Mutating a minibinder against a carboxypeptidase regulatory-like domain-containing protein

The target, a carboxypeptidase regulatory-like domain-containing protein from Crocinitomicaceae: MRLFLFTILILVSGCTKFGKTDTAKGRVLNPVTGEGISGVELKLLKSTAGLPGGNKAVKTVTTDGDGFYEISKAGLKGYSLSCNLPADYYPLGWFIDGELKNTNTGNVGLKKGKTLHADFYAVPYGEIKISIHNVNCQGPNDTLIYVRNYASLNGVLVFQPFTLTGCYDNNGVFAKVPSGDYSIKWTVIRNGISNSYSHILTVSGNGQAVYNIDY

The starting binder, 63 residues long: NSRRPREEFEMLVDEFVKDVENVKKNHDGAQARKYIKQLIKMHLPDIIQAFIELVEALKEDLQ

Predicted starting complex, target first:
């Protein structure tokens, strides 16, 4: 009688799952420093059929001291994952299967009964000041073609070159920008002669970076 | 949601506004106007592109 009851208890405990378990795990991290971002809230959401249409949070976790998270929930409905990034971080987006996913939505869907491996990339802000001085001005046709692009993550913060003419001579001002490396490129056209230059400027998190172009 | 496009747009506008204020502080009259015209030509294409991306992201959030 005791052995039979013990055998039934073991069998019953093995059959207690309802619905497939969806899992997400990964890291919220700064890809520039390699450091994890702790205390970041992640939520599993399920779609609500009610008015207004939306999502209901059904589970919440926070990243650990190294920025790792794992969150899972069993159920019959699909879940999506949201990352509630602190306001002092610039969101670079979700990295899944070695690709930056569409960051415009901010949420990623889990696969029923599968584990989603998803990292969220973010960086703190810093400040950058670029000063540009034509110290060898030869006239109104002196030309500087300048571009500053983010260089720490391909395809993020890519800007158009711009053109300055004449004796442009202006001190910059600190502007708030995502931390990381910036590719600064400029071309000087003077008396029909063109010369091109480049520099990598690093903006540290909560730091200030300064660069002067004297041309 | 629209957070990354919003952050990018706000950052670009803020940088542009700061550059314009700095030119007004450092230069007078016609020279300031000339430099501001150059800054508009530089920043406006990137600001417009960021605004378009923000609008597209907001439309996605409403679906």
């Amino acid at each position: 009688m005791r052995l039979f009851l013990f055998t039934i208890l073991i069998l019953v405990s093995g059959c207690t799952k309802f619905g497939k378990t969806d899992t997400a795990k990964g890291r919220v991290l700064n890809p520039v420093t390699g450091e994890g971002i702790s205390g970041v809230e992640l939520k599993l959401l399920k779609s609500t059929a009610g008015l207004p249409g939306g999502n209901k949070a059904v589970k919440t976790v926070t990243t650990d001291g190294d920025g790792f998270y794992e969150i899972s929930k069993a159920g019959l409905k699909g879940y999506s994952l949201s990352c509630n990034l602190p306001a002092d971080y610039y969101p670079l987006g979700w990295f899944i299967d070695g690709e930056l996913k569409n960051t415009n939505t901010g949420n990623v869907g889990l696969k029923k009964g599968k584990t989603l491996h998803a990292d969220f990339y973010a960086v703190p802000y810093g400040e950058i000041k670029i000063s540009i001085h034509n110290v060898n001005c030869q006239g109104p046709n002196d030309t500087l073609i300048y571009v500053r692009n983010y260089a720490s993550l391909n395809g993020v913060l890519v800007f158009q070159p711009f053109t300055l003419t004449g004796c442009y001579d202006n001190n910059g001002v600190f502007a708030k920008v995502p931390s990381g490396d910036y590719s600064i490129k400029w071309t000087v056209i003077r008396n029909g002669i063109s010369n091109s230059y480049s520099h990598i400027l690093t903006v540290s998190g909560n730091g200030q970076a300064v660069y002067n172009i004297d041309y | 949601n629209s957070r990354r496009p919003r952050e990018e747009f706000e950052m670009l506008v803020d940088e542009f506004v700061k550059d314009v204020e700095n030119v007004k502080k450092n230069h007078d009259g016609a020279q300031a106007r000339k430099y501001i015209k150059q800054l508009i030509k530089m920043h406006l294409p990137d600001i417009i592109q960021a605004f378009i991306e923000l609008v597209e992201a907001l439309k996605e959030d409403l679906q």

The site consisted of strands and loops, offering hydrophobic side chains such as Tyr90, Leu157, Phe159 and Phe162, a charged Arg148, and exposed backbone from Thr165 to Asn171. The binder laid two helices across this surface. Below, residues numbered up to 63 are the binder's, and all higher numbers are the target's.

Every structure and binding outcome described here was predicted by computer rather than measured. Each design was made from the best one so far, the incumbent, and compared with it.

E7D/L12F/Q38N gave a large predicted loss. In the starting binder, Glu7 had hydrogen bonded to target Tyr125, Leu12 had rested on Phe159, and Gln38 had bonded to Thr165. Aspartate and asparagine are each a carbon shorter than the residues they replaced and may have fallen short of their partners. However, the design could not be placed reliably, and no single mutation could be blamed.

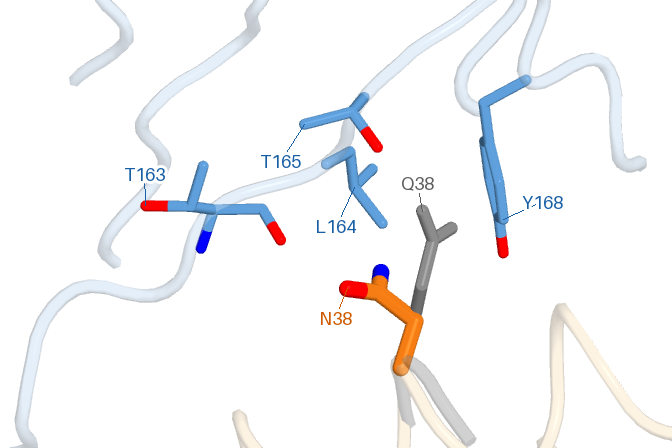
Q38N overlaid on the earlier pose near target Leu164 and Thr165, with the old side chain gray, the new one orange and target residues blue. Each close-up shows one of several predicted models, with close polar atoms joined by dashes; some don't hold up in repeat predictions, and the text doesn't count them.

R3I/L12E was also computed to be strongly unfavorable. Binder Arg3 had hydrogen bonded to the backbone of target Leu85, Pro86 and Tyr89, which an isoleucine side chain cannot do. Glutamate at position 12 would have brought a negative charge beside the ring of Phe159. Either could have mattered, but no dependable pose emerged.

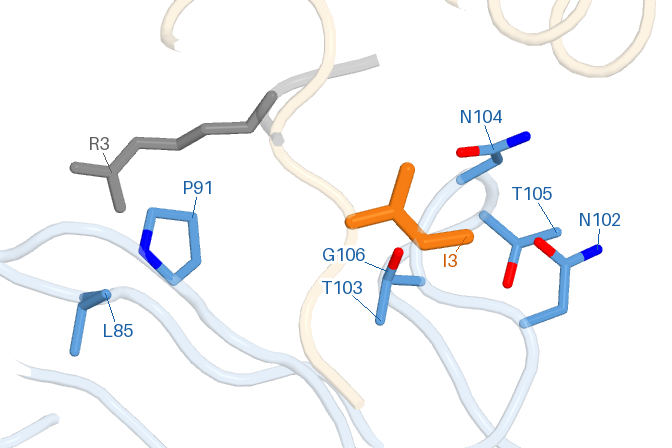
R3I overlaid on the earlier pose near target Leu85 and Pro91.

R4I/E15W/N22W was expected to hurt badly. It replaced binder Arg4 and Asn22, which had bonded to the backbone of target Leu92 and Asn171 respectively, and Glu15, which had formed a salt bridge with Arg148. Trading these polar groups for hydrophobic bulk plausibly removed anchors all along the first helix, though the resulting pose was uncertain.

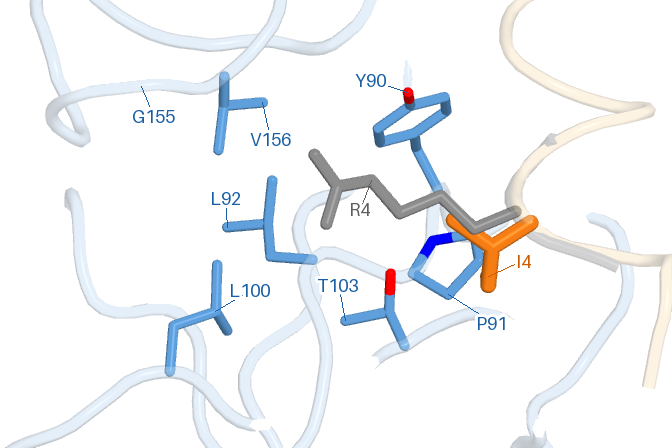
R4I overlaid on the earlier pose near target Tyr90, Pro91 and Leu92.

K18R/Y35N produced a predicted loss. Binder Arg18 settled against target Val173, which lysine had only grazed. Asn35 still touched Tyr168 but lacked the tyrosine's hydrogen bonds to the backbone of Cys167 and Asp169, and binder His27 lost its bond to Asn170. Asparagine was probably too short to secure this loop.

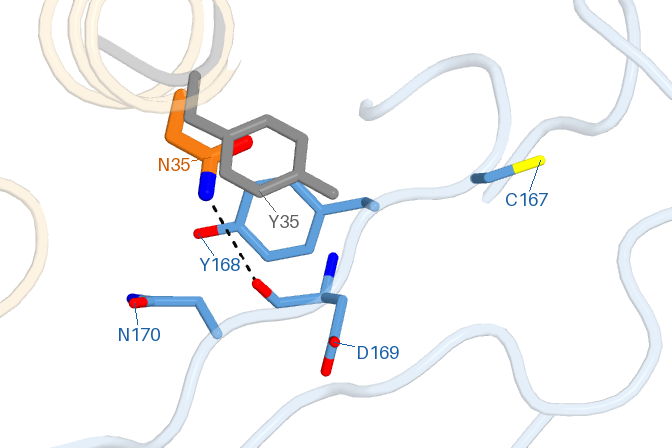
Y35N beside target Cys167, Tyr168 and Asp169.

E60K left the prediction about the same. Binder Glu60 had leaned on target Thr105, whereas lysine found no lasting partner. Binder Ala57 also left Asn104, while Asn1 and Arg4 picked up Gly106 and Thr105, perhaps in compensation. The starting design remained the incumbent.

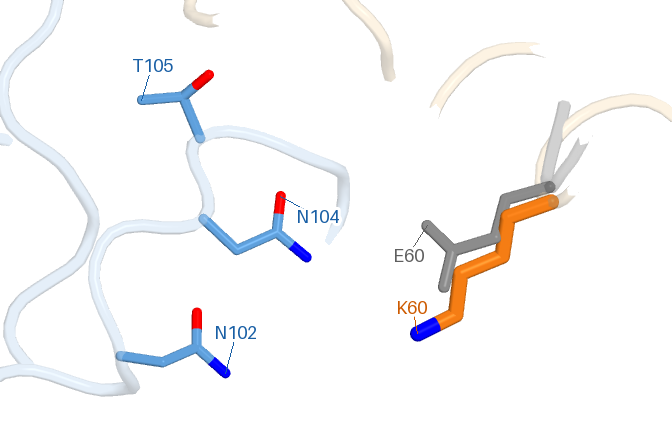
E60K near target Asn102, Asn104 and Thr105.

E15V/D61E brought a large predicted loss. Binder Asp61 had scarcely reached target Thr105, so the likelier cause was removing the salt bridge between Glu15 and Arg148. That reading fitted the earlier design containing E15W, although neither isolated position 15 or yielded a trustworthy pose.

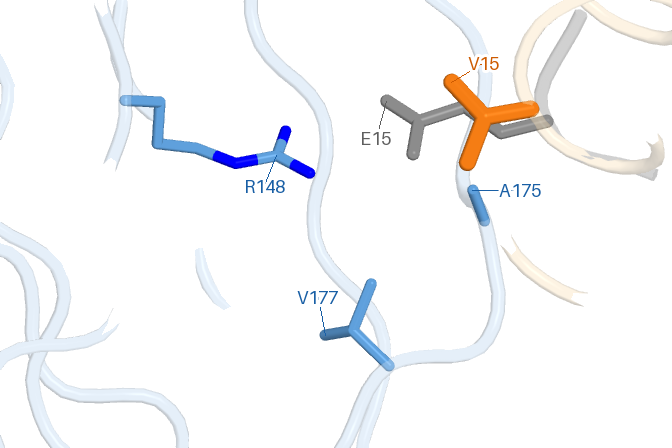
E15V near target Arg148, Ala175 and Val177.

D19E was computed to be favorable and became the incumbent. Binder Asp19 had only brushed target Val173, while glutamate, a carbon longer, rested against it. Nearby, binder Asn26 gained hydrogen bonds to Asn170 and the backbone of Asn171. Farther off, Glu7 gained contact with Pro91, Arg3 let go of Leu85 and Tyr89, and Met11 left Val177. The extra reach may have seated the helix better against the loop bearing Val173.

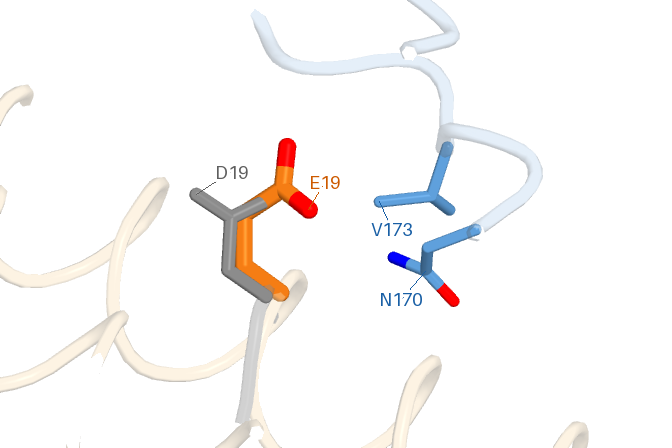
D19E beside target Asn170 and Val173.

S2K/R3L made no appreciable predicted difference and was not kept. Binder position 2 exchanged a faint contact with target Gly106 for one with Gly155, and Leu3 had no stable partner. Arg3 had only skimmed Pro91 in this incumbent, so there was apparently little to lose.

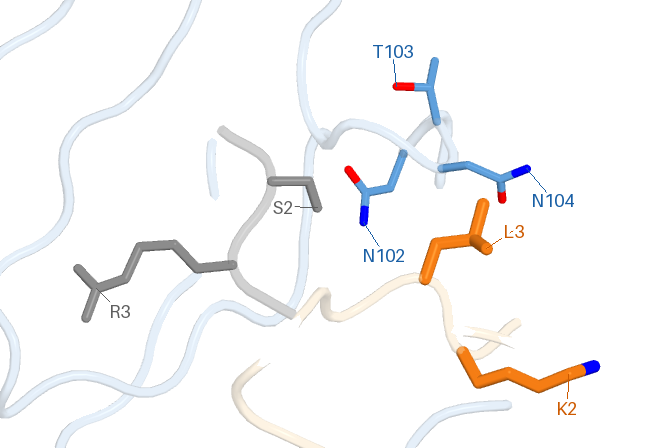
S2K/R3L near target Asn102, Thr103 and Asn104, with the old binder overlaid on the new pose.

L12W was expected to hurt severely. Tryptophan lay against target Phe159 as leucine had, and binder Asn1 even gained a backbone hydrogen bond with Gly106. The contacts did not explain the loss, though the large, rigid ring may have been hard to accommodate.

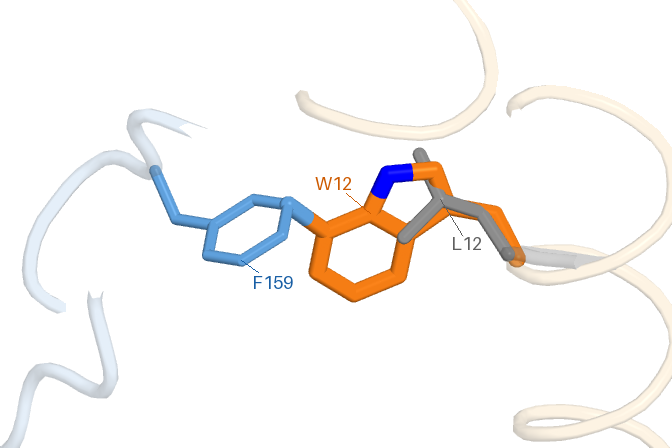
L12W beside target Phe159.

Y35Q/M42Q was computed to be unfavorable. Binder Gln35 kept the contact with target Tyr168 and the bond to Asp169 but missed Cys167. Gln42 stayed on Phe162 and traded Leu164 for Thr163, bonding to its backbone. Among other shifts, binder Arg3 and Asn22 gained hydrogen bonds, while Asn26 lost those to Asn170 and Asn171. Tyrosine again seemed the better fit at position 35, although the two mutations could not be separated.

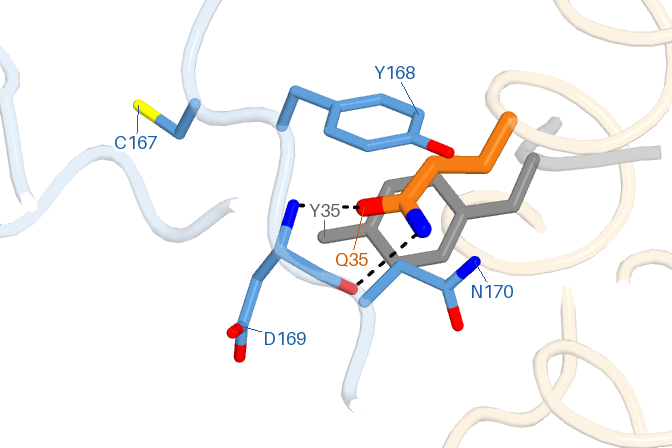
Y35Q beside target Cys167, Tyr168 and Asp169.

E7A/L12R gave a predicted gain and joined D19E in the incumbent. Binder Ala7 still touched target Tyr90 and Pro91 but gave up the bond to Tyr125. Arg12 stayed against Phe159 and added a hydrogen bond to the backbone of Val158. Elsewhere, binder Pro5 met Asn104 and Gln38 lost its bond to the Thr165 backbone. Arginine may have suited this spot because its flexible stem can lie along a ring while its tip donates hydrogen bonds, but the credit belonged to the pair of mutations.

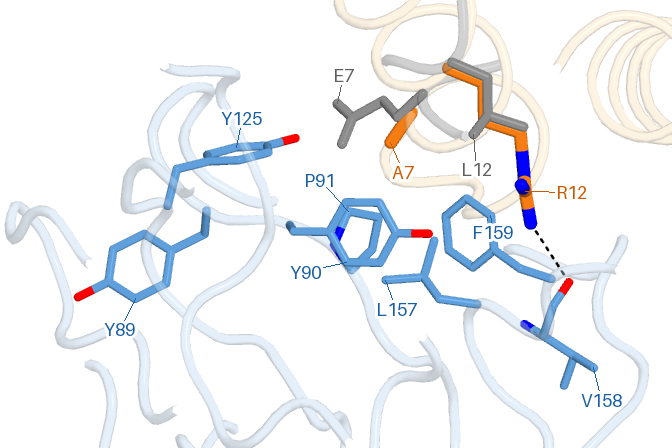
E7A/L12R with target Tyr90, Pro91, Tyr125, Val158 and Phe159.

E60K, tried on this incumbent, was again neutral in the prediction and was dropped. Binder Glu60 had grazed target Asn104, and lysine grazed Thr105 instead. Charge appeared to matter little at this edge.

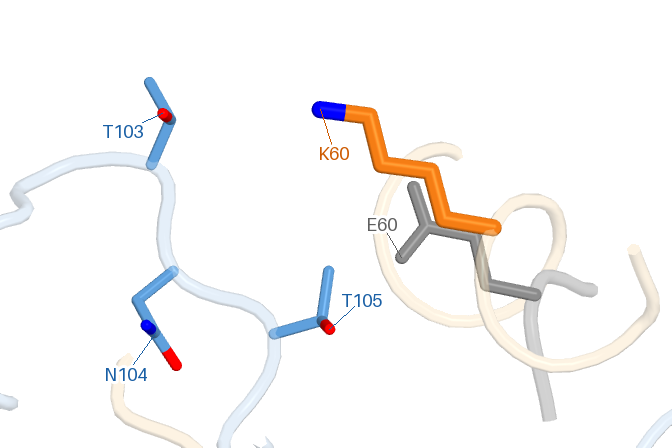
E60K near target Thr103, Asn104 and Thr105.

S2I/A7E/Q38T led to a predicted loss. Binder Glu7 recovered its bond to target Tyr125 but left Pro91. Ile2 lacked the serine's bond to the Cys83 backbone, and Thr38 hardly reached Leu164, where glutamine had lain against both Leu164 and Tyr168. These losses seemingly outweighed the restored bond and new contacts from binder Arg3 and Met11.

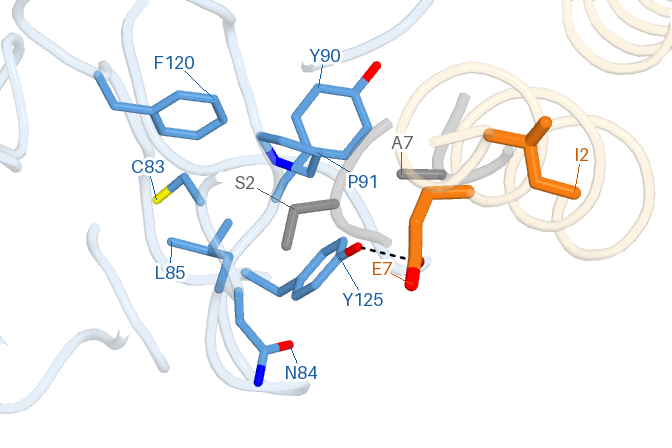
S2I/A7E with target Cys83, Tyr90, Pro91 and Tyr125.

S2A had essentially no predicted effect, and the incumbent stood. Binder Ser2 had bonded to the backbone of target Cys83, while alanine made no persistent contact, suggesting that the serine's bond was dispensable.

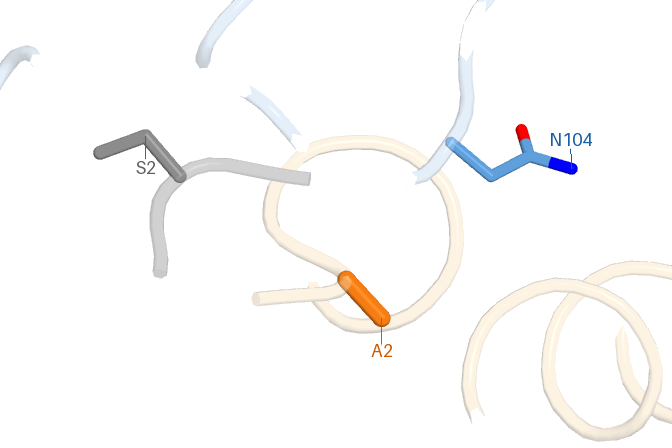
S2A near target Asn104, with the old binder overlaid on the new pose.

S2A/L39I/M42G was expected to help and was carried forward. This time binder Ala2 nestled against target Cys83 and Phe120, its backbone hydrogen bonding to that of Cys83. Ile39 lightly touched Phe162 and Tyr168, where leucine had made no lasting contact, and Gly42 gave up most of the methionine's contact with Phe162. Binder Asn1 gained a bond to Asn84, Lys34 and Gln38 bonded to the Thr165 backbone, and Pro5 left Asn104. Removing bulk may have let the binder settle differently. Since S2A alone had been neutral, the gain probably required at least one of the other mutations.

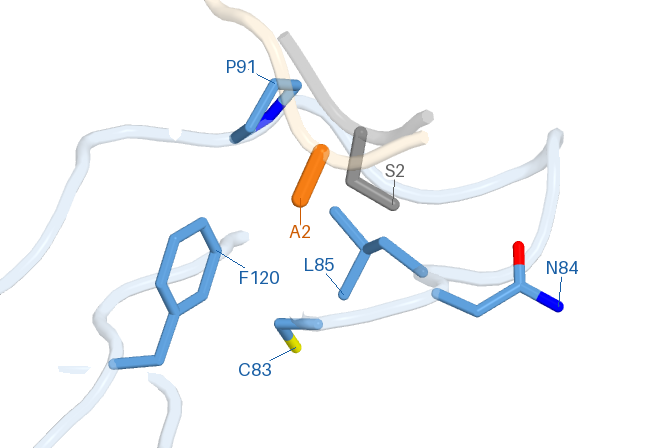
S2A beside target Cys83, Asn84 and Phe120.

That design was the best overall, carrying S2A/E7A/L12R/D19E/L39I/M42G. It showed a large predicted gain over the start, and its interface was modelled with confidence.

The final sequence: NARRPRAEFEMRVDEFVKEVENVKKNHDGAQARKYIKQIIKGHLPDIIQAFIELVEALKEDLQ

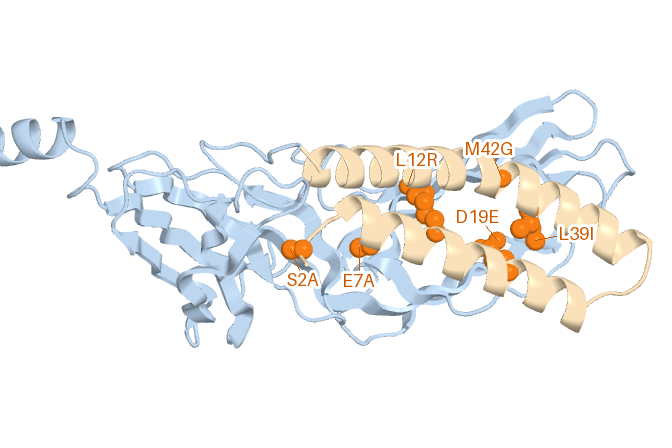
The final complex, with the target pale blue, the binder pale orange and side chains that differ from the start as orange spheres.

The predictions favored a binder that covered the target's hydrophobic side chains while hydrogen bonding to its exposed backbone. On the first helix, that meant Arg4 reaching target Leu92, a small Ala7 against Tyr90 and Pro91, Glu8 and Met11 on Leu157, a flexible Arg12 at Val158 and Phe159, and an acidic Glu15 facing Arg148. Glutamate was preferred to aspartate at position 19, the only gain traced to a single mutation. Binder Asn22, Asn26, His27 and the long aromatic Tyr35 held the target loop from Cys167 to Asn171. On the second helix, Lys34 and Gln38 bonded to Thr165, His43 covered Phe162 and Asp46 bonded to Gln160. Small residues at positions 2 and 42 were favored in combination with Ile39, while the charge at position 60 made little difference.

The clearest thing the predictions disfavored was tryptophan at position 12. With less certainty, because those mutations came in groups, they also argued against phenylalanine or glutamate there, hydrophobic replacements for Arg4, Glu15 or Asn22, and shorter side chains at positions 35 and 38.